# An antibody on the helices and loop of a Pantoea LprI-like domain

The surface covered by this antibody consisted of helical stretches, rich in charged and polar side chains, and a loop carrying a glutamate, a lysine and a glycine in a row. It belonged to a lysozyme inhibitor LprI-like N-terminal domain-containing protein from Pantoea. All structures and outcomes here were computed, and none was measured.

Target sequence: MKKGIIVFLFFGVLQNYANAQDVCGKAVNDGEVFSCFNSAKQAAEKTLNEEYIAAKNRIAAEYSASPADLQSYTSTLTESQRGWLKYRDGQCNLESFMAEKGTVTYDTLKDKCVARVDLERVEQLKAIPYE

Starting antibody Fv: VH: DVQLQESGPSLVKPSQTLSLTCSVTGDSIGGDYWSWIRKFPGNRLEYMGYVDYDGSTRYNPSLKSRISITRDTSKNQYYLDLNSVTTEDTATYYCANTGRGYWGQGTLVTVSA VL: DIVLTQSPATLSVTPGNSVSLSCRASQSISFAVHWYQQKSHESPRLLIKYESIRQSGIPSRFSGSGSGTDFTLSINSVETEDFGMYFCQQGTEFPPTFGGGTKLEIK

Numbering runs sequentially along each chain. H: and L: mark the antibody's heavy and light chains, and unprefixed residues belong to the target. Each trial was compared with the parent sequence, the best design up to that point.

## The loop and its neighboring helices

Trial 1 put lysine in place of H:Arg58, valine in place of L:Gly91 and leucine in place of L:Thr92. The arginine formed a salt bridge with Glu100, the glycine grazed Gly102, and the threonine had no stable partner. The combination was expected to hurt. Lysine kept the bridge, the new light-chain residues only brushed the target, and H:Asp32 gained a hydrogen bond to Tyr106, so the contacts left the decline unexplained.

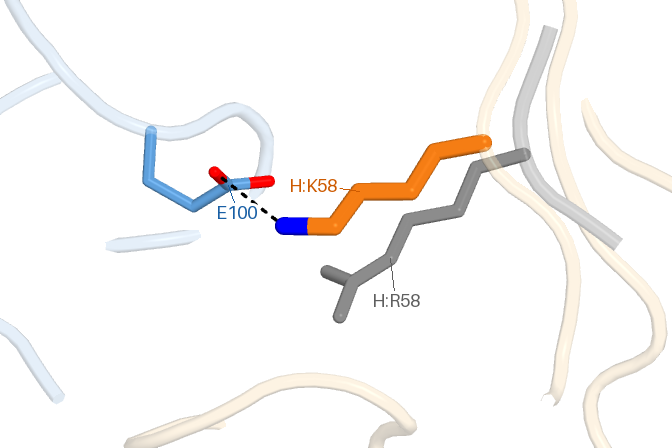
Lysine in place of H:Arg58 beside Glu100, with the old side chain gray, the new one orange and target residues blue. Throughout, dashed lines are the polar contacts of just the one model drawn; the description keeps to bonds found in a majority of the models.

Trial 2 introduced threonine in place of H:Tyr53, which rested against Asn93, and asparagine in place of L:Ser56, which skimmed Gln42. This was expected to hurt badly. The complex could not be modelled reliably, perhaps because threonine lacked the ring's reach.

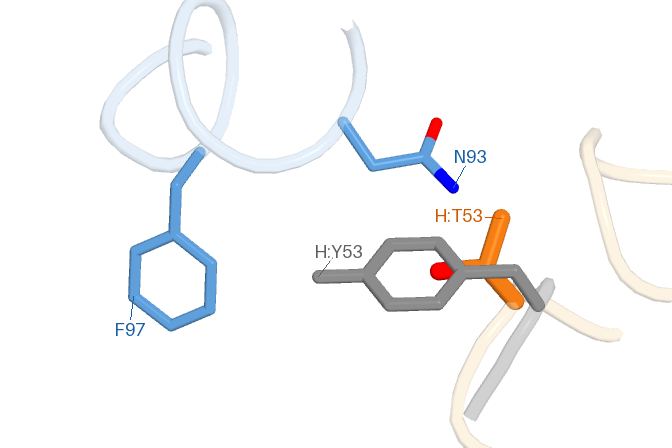
Threonine in place of H:Tyr53, with Asn93 and Phe97.

In trial 3, leucine went in place of H:Tyr33, whose ring lay against Lys101 and Tyr106, and alanine in place of L:Ser56, at the edge of Gln42. The pair was expected to hurt severely, and no dependable binding arrangement emerged. Losing the flat aromatic face seemed a likelier cause than trimming a peripheral serine.

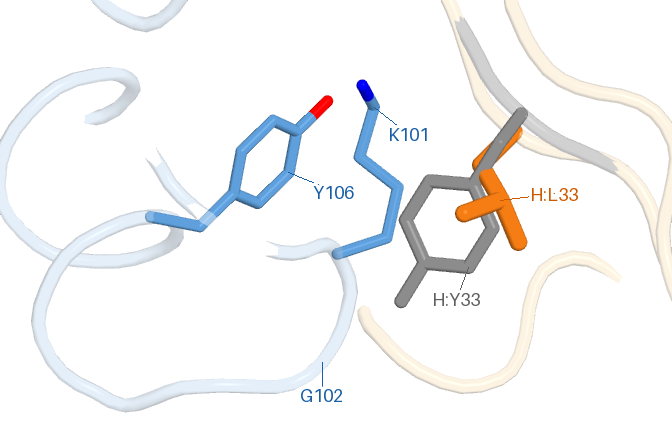
Leucine in place of H:Tyr33, superimposed on the parent's pose, with Lys101, Gly102 and Tyr106.

Trial 4 combined isoleucine in place of H:Tyr53, the partner of Asn93, with serine in place of L:Phe31, which covered Asp30, Gly31 and Val104. Together they were expected to hurt a great deal. The antibody's position became uncertain, and either missing ring could have been responsible.

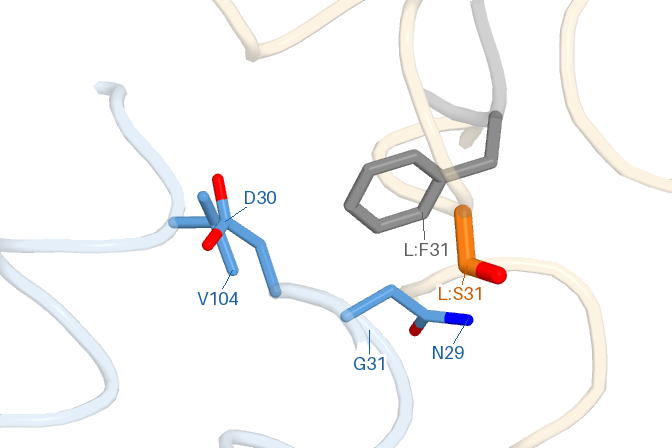
Serine in place of L:Phe31, with Asn29, Asp30, Gly31 and Val104.

Trial 5 tested glutamate in place of H:Tyr33, against Lys101 and Tyr106, and arginine in place of L:Gly91, lightly touching Gly102. These charges were expected to hurt greatly. No trustworthy complex was found, possibly because burying charged groups beside the loop cost too much of their contact with water.

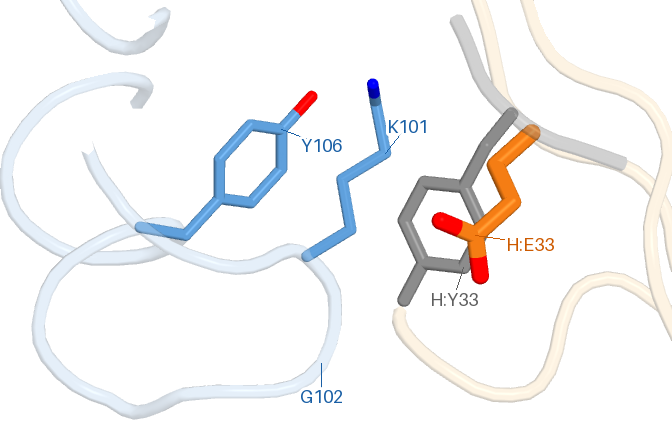
Glutamate in place of H:Tyr33, with Lys101, Gly102 and Tyr106.

Trial 6 placed tryptophan in place of H:Tyr33, again over Lys101 and Tyr106, and alanine in place of L:Glu51, which had no lasting target contact. The change was expected to help, and both replacements entered the parent sequence. Tryptophan kept both partners and added Gly102, while alanine stayed clear of the target. The broader ring probably fitted over the glycine, which has no side chain to obstruct it, though the two replacements were not separated.

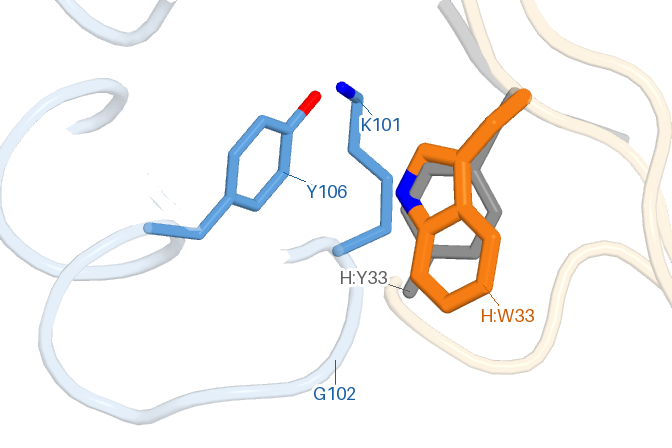
Tryptophan in place of H:Tyr33, with Lys101, Gly102 and Tyr106.

## The helical patches around Asp89 and Phe34

Trial 7 used phenylalanine in place of H:Gly31, whose backbone hydrogen-bonded to Asn93, and proline in place of L:Gly91, which brushed Gly102 and Thr103. The result was expected to hurt. Phenylalanine kept the bond and leaned on Lys86 and Asp89, while proline only grazed Gly102. Proline's rigidity may have outweighed the added packing, or the cost may have come from H:Asp27, now near the like-charged Asp89.

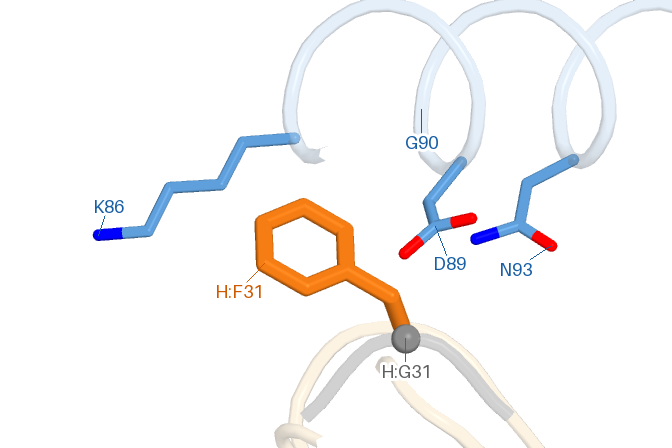
Phenylalanine in place of H:Gly31, with Lys86, Asp89, Gly90 and Asn93.

Trial 8 brought leucine in place of H:Gly31, threonine in place of L:Ile53 and leucine in place of L:Arg54. The glycine bonded to Asn93, the isoleucine sat against Phe34 and Ser35, and the arginine had no regular partner. This set was expected to help, and all three were carried forward.

H:Leu31 kept the backbone bond and packed against Lys86 and Asp89. L:Thr53 retained isoleucine's partners, reached Asn38 and hydrogen-bonded to Ser35, while the backbone of L:Leu54 bonded to Gln42. H:Asp52 and H:Tyr53 also settled against Lys101, although H:Asp27 again approached Asp89. Threonine's methyl and hydroxyl plausibly suited a partly polar patch, but the credit was shared.

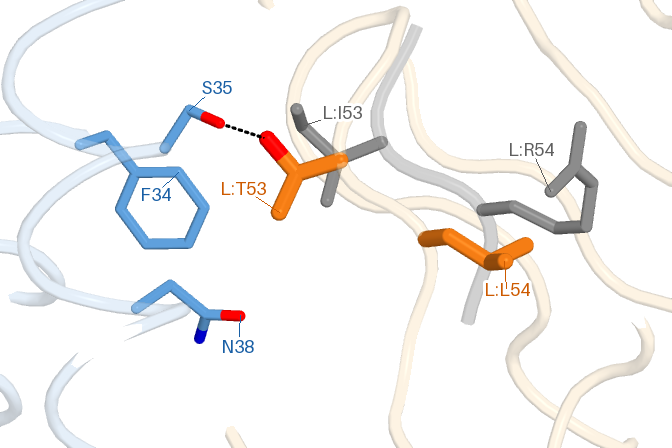
Threonine in place of L:Ile53 and leucine in place of L:Arg54, with Phe34, Ser35 and Asn38.

## The charges from Glu100 to Lys110

Trial 9 set glutamate in place of H:Trp33, which covered Lys101, Gly102 and Tyr106, and asparagine in place of H:Arg58, the salt-bridge partner of Glu100. This was expected to hurt sharply. Glutamate scarcely reached Lys101, and asparagine found no partner. H:Tyr53 also left Lys101, and L:Thr53 lost its bond to Ser35, suggesting that the wider interface had loosened.

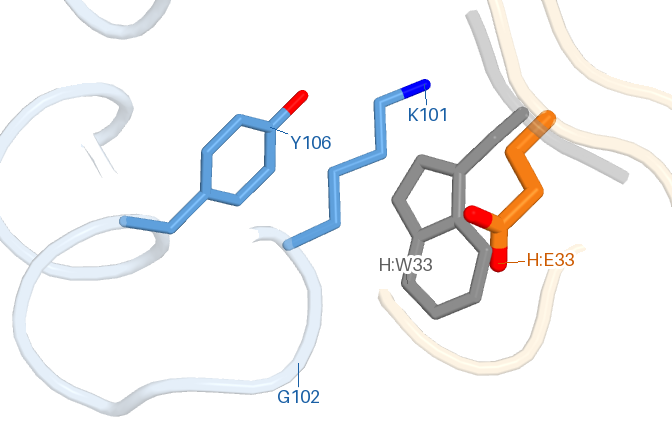
Glutamate in place of H:Trp33, with Lys101, Gly102 and Tyr106.

Trial 10 paired isoleucine in place of H:Asp32, salt-bridged to Lys110, with arginine in place of L:Tyr50. That tyrosine packed against Phe34, Val104 and Asp107, and hydrogen-bonded to Asp107 and the backbone of Thr103 and Val104. The replacements were expected to hurt heavily, leaving no credible model of the complex. A flexible arginine probably could not reproduce that mix of packing and bonding, and isoleucine had no charge to offer Lys110.

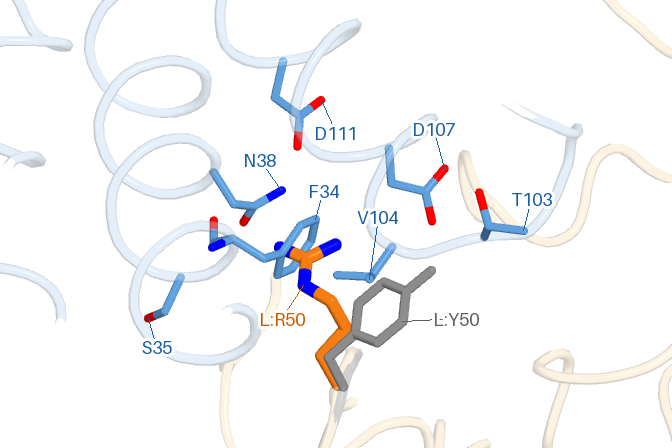
Arginine in place of L:Tyr50, superimposed on the parent's pose, with Phe34, Val104, Asp107 and neighboring residues.

In trial 11, aspartate stood in place of H:Trp33, over Lys101, Gly102 and Tyr106, and serine in place of L:Thr53, which touched Phe34, Ser35 and Asn38. They were expected to hurt by a wide margin. Aspartate formed a salt bridge with Lys101 but missed the other partners, and serine held only Phe34. The bridges from H:Arg58 to Glu100 and L:Lys49 to Asp107 vanished, as did the packing of H:Asp52 on Lys101. A new charge pair apparently could not make up for the lost surface.

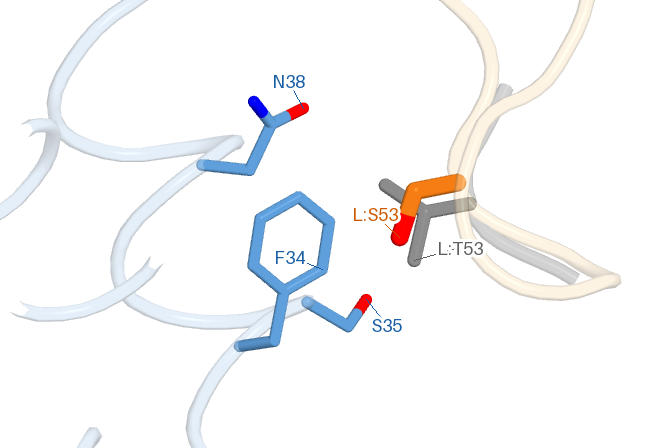
Serine in place of L:Thr53, with Phe34, Ser35 and Asn38.

## The rim and the helix near Ser35

Trial 12 put aspartate in place of both H:Ser28 and L:Ser30, neither of which consistently touched the target. The pair was expected to help and joined the parent sequence. H:Asp28 just brushed Lys86, and L:Asp30 remained out of contact. Attraction to the lysine may have contributed, but these contacts explained little.

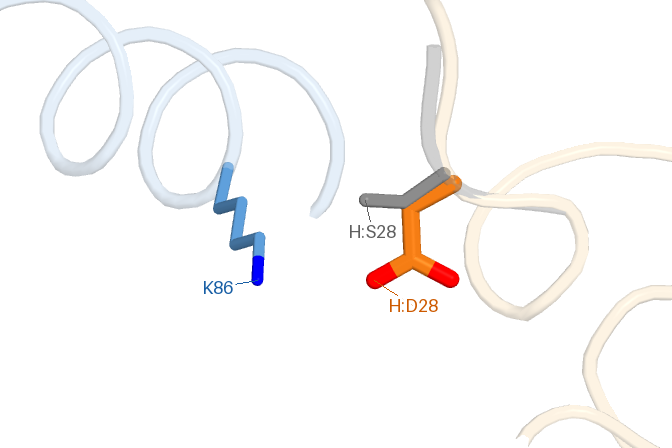
Aspartate in place of H:Ser28, with Lys86.

Trial 13 tried tyrosine in place of L:Thr53, which met Phe34 and Asn38 and bonded to Ser35, and threonine in place of L:Leu54, whose backbone bonded to Gln42. This was expected to hurt. Tyrosine lay against Phe34 and Ser35 and bonded to the backbone of Gly31, but both earlier hydrogen bonds disappeared. The contacts of H:Asp32 with Lys110, H:Tyr53 with Lys101 and L:Lys49 with Phe34 went too, perhaps because the bulky ring shifted the antibody.

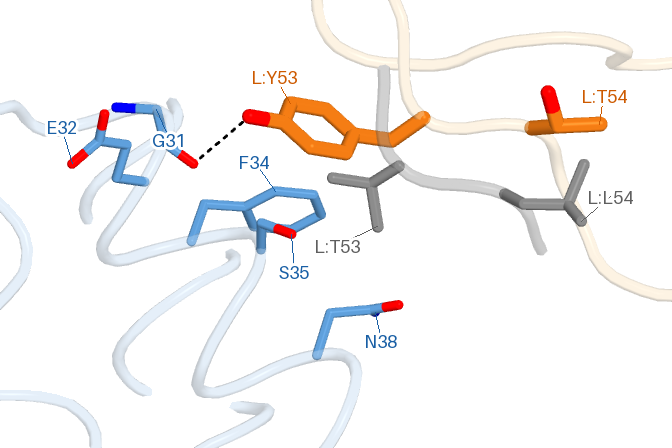
Tyrosine in place of L:Thr53 and threonine in place of L:Leu54, with Gly31, Glu32, Phe34, Ser35 and Asn38.

## Around Asn93

Trial 14 introduced serine in place of H:Tyr53, against Asn93 and Lys101, and leucine in place of L:Phe31, against Asp30, Gly31 and Val104. The smaller side chains were expected to hurt. Serine hydrogen-bonded to Asn93, and leucine kept only Gly31. H:Leu31 gained Gly90 but lost its bond to Asn93, and L:Ser56 lost its backbone bond to Gln42. Reduced coverage was a plausible cause.

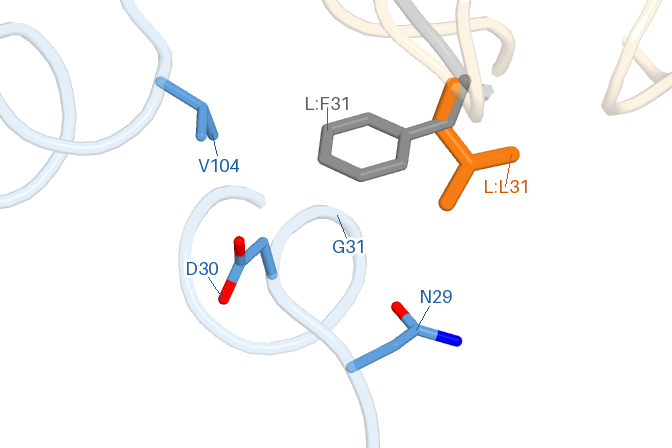
Leucine in place of L:Phe31, with Asn29, Asp30, Gly31 and Val104.

Trial 15 combined tryptophan in place of H:Asp28, alanine in place of H:Asp52 and glutamine in place of H:Tyr53. The first grazed Lys86, the second formed a salt bridge with Lys101, and the third packed against Asn93 and Lys101. The trio was expected to hurt severely. No convincing arrangement remained, possibly because Lys101 lost a counter-charge and a neighboring ring at once.

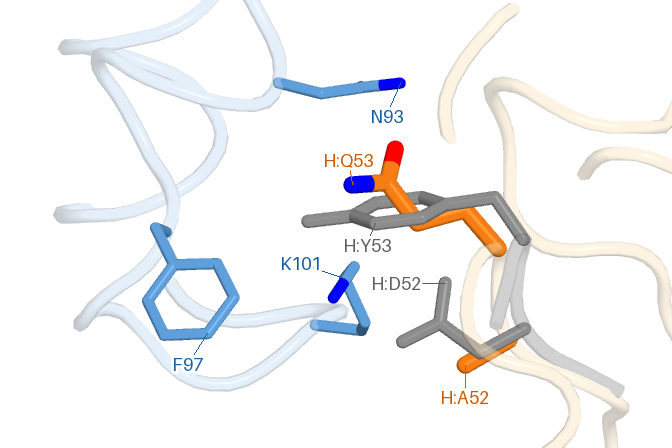
Glutamine in place of H:Tyr53 and alanine in place of H:Asp52, superimposed on the parent's pose, with Asn93, Phe97 and Lys101.

Trial 16 placed methionine in place of H:Leu31, which touched Lys86 and Asp89 and bonded to Asn93, and threonine in place of H:Tyr53, against Asn93 and Lys101. These were expected to hurt. Methionine kept Asp89 and the backbone bond but lost Lys86, threonine hardly reached Asn93, and H:Asp32 parted from Lys110. Thinner packing at both positions probably contributed.

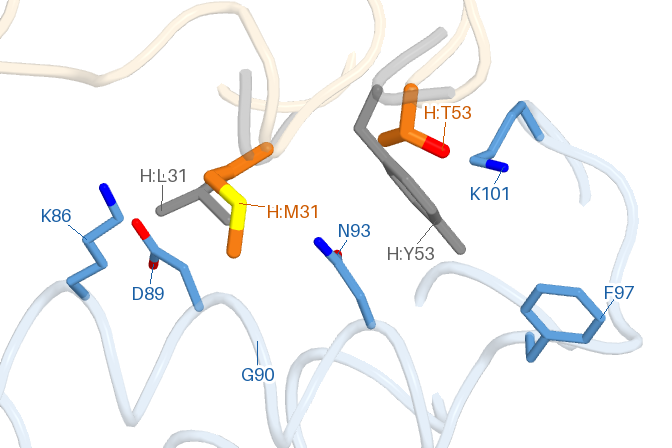
Methionine in place of H:Leu31 and threonine in place of H:Tyr53, with Lys86, Asp89, Asn93, Lys101 and neighboring residues.

Trial 17 used tyrosine in place of H:Leu31, beside Lys86, Asp89 and Asn93, and alanine in place of H:Tyr50, which lay against Lys101. The outcome was expected to hurt. The new tyrosine traded Lys86 for Gly90 while keeping Asp89 and the backbone bond, and alanine made no lasting contact. H:Trp33 slipped off Gly102 and Tyr106, and H:Asp32 lost Lys110, suggesting that one or both replacements disturbed the neighboring side chains.

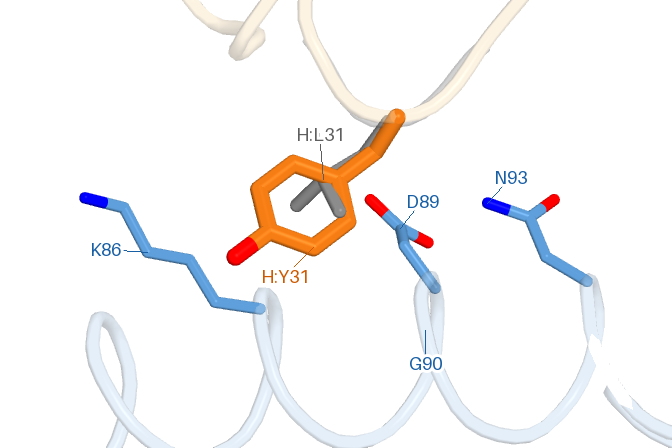
Tyrosine in place of H:Leu31, with Lys86, Asp89, Gly90 and Asn93.

## What the surface wanted

The best design came from trial 12. It carried H:Asp28, H:Leu31, H:Trp33, L:Asp30, L:Ala51, L:Thr53 and L:Leu54, had a confidently modelled interface, and was predicted to be far better than the start.

Final sequence: VH: DVQLQESGPSLVKPSQTLSLTCSVTGDDIGLDWWSWIRKFPGNRLEYMGYVDYDGSTRYNPSLKSRISITRDTSKNQYYLDLNSVTTEDTATYYCANTGRGYWGQGTLVTVSA VL: DIVLTQSPATLSVTPGNSVSLSCRASQSIDFAVHWYQQKSHESPRLLIKYASTLQSGIPSRFSGSGSGTDFTLSINSVETEDFGMYFCQQGTEFPPTFGGGTKLEIK

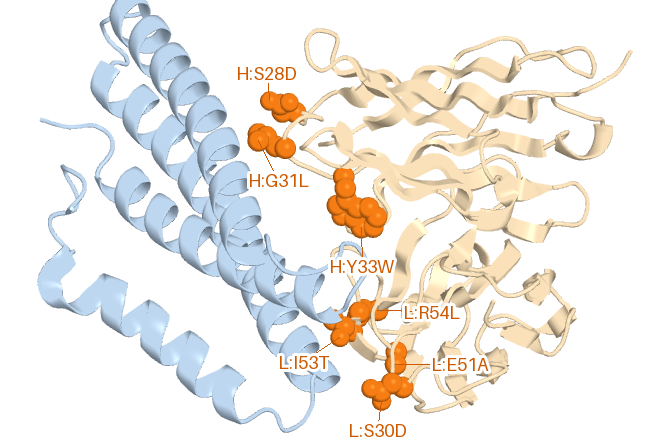
The whole final complex, with the target pale blue, the antibody pale orange and side chains that differ from the start as orange spheres.

The predictions favored aromatic rings around Lys101, with H:Trp33 extending over Gly102 and Tyr106, supported by H:Tyr50 and H:Tyr53. On the light chain, they favored L:Phe31 over Gly31 and Val104, and L:Tyr50 both packing and hydrogen-bonding around Val104 and Asp107. Complementary charges accompanied the rings: H:Asp52 for Lys101, H:Asp32 for Lys110, H:Arg58 for Glu100 and L:Lys49 for Asp107. On the helices, the preferred design used medium-sized side chains, with H:Leu31 against Lys86 and Asp89 and the hydroxyl of L:Thr53 at Ser35.

Because replacements always came in groups, individual preferences remained inferences. The predictions argued against side chains larger than glycine at L:Gly91 and, most consistently, against exchanging an interface ring for a smaller or charged residue, even one that gained a salt bridge.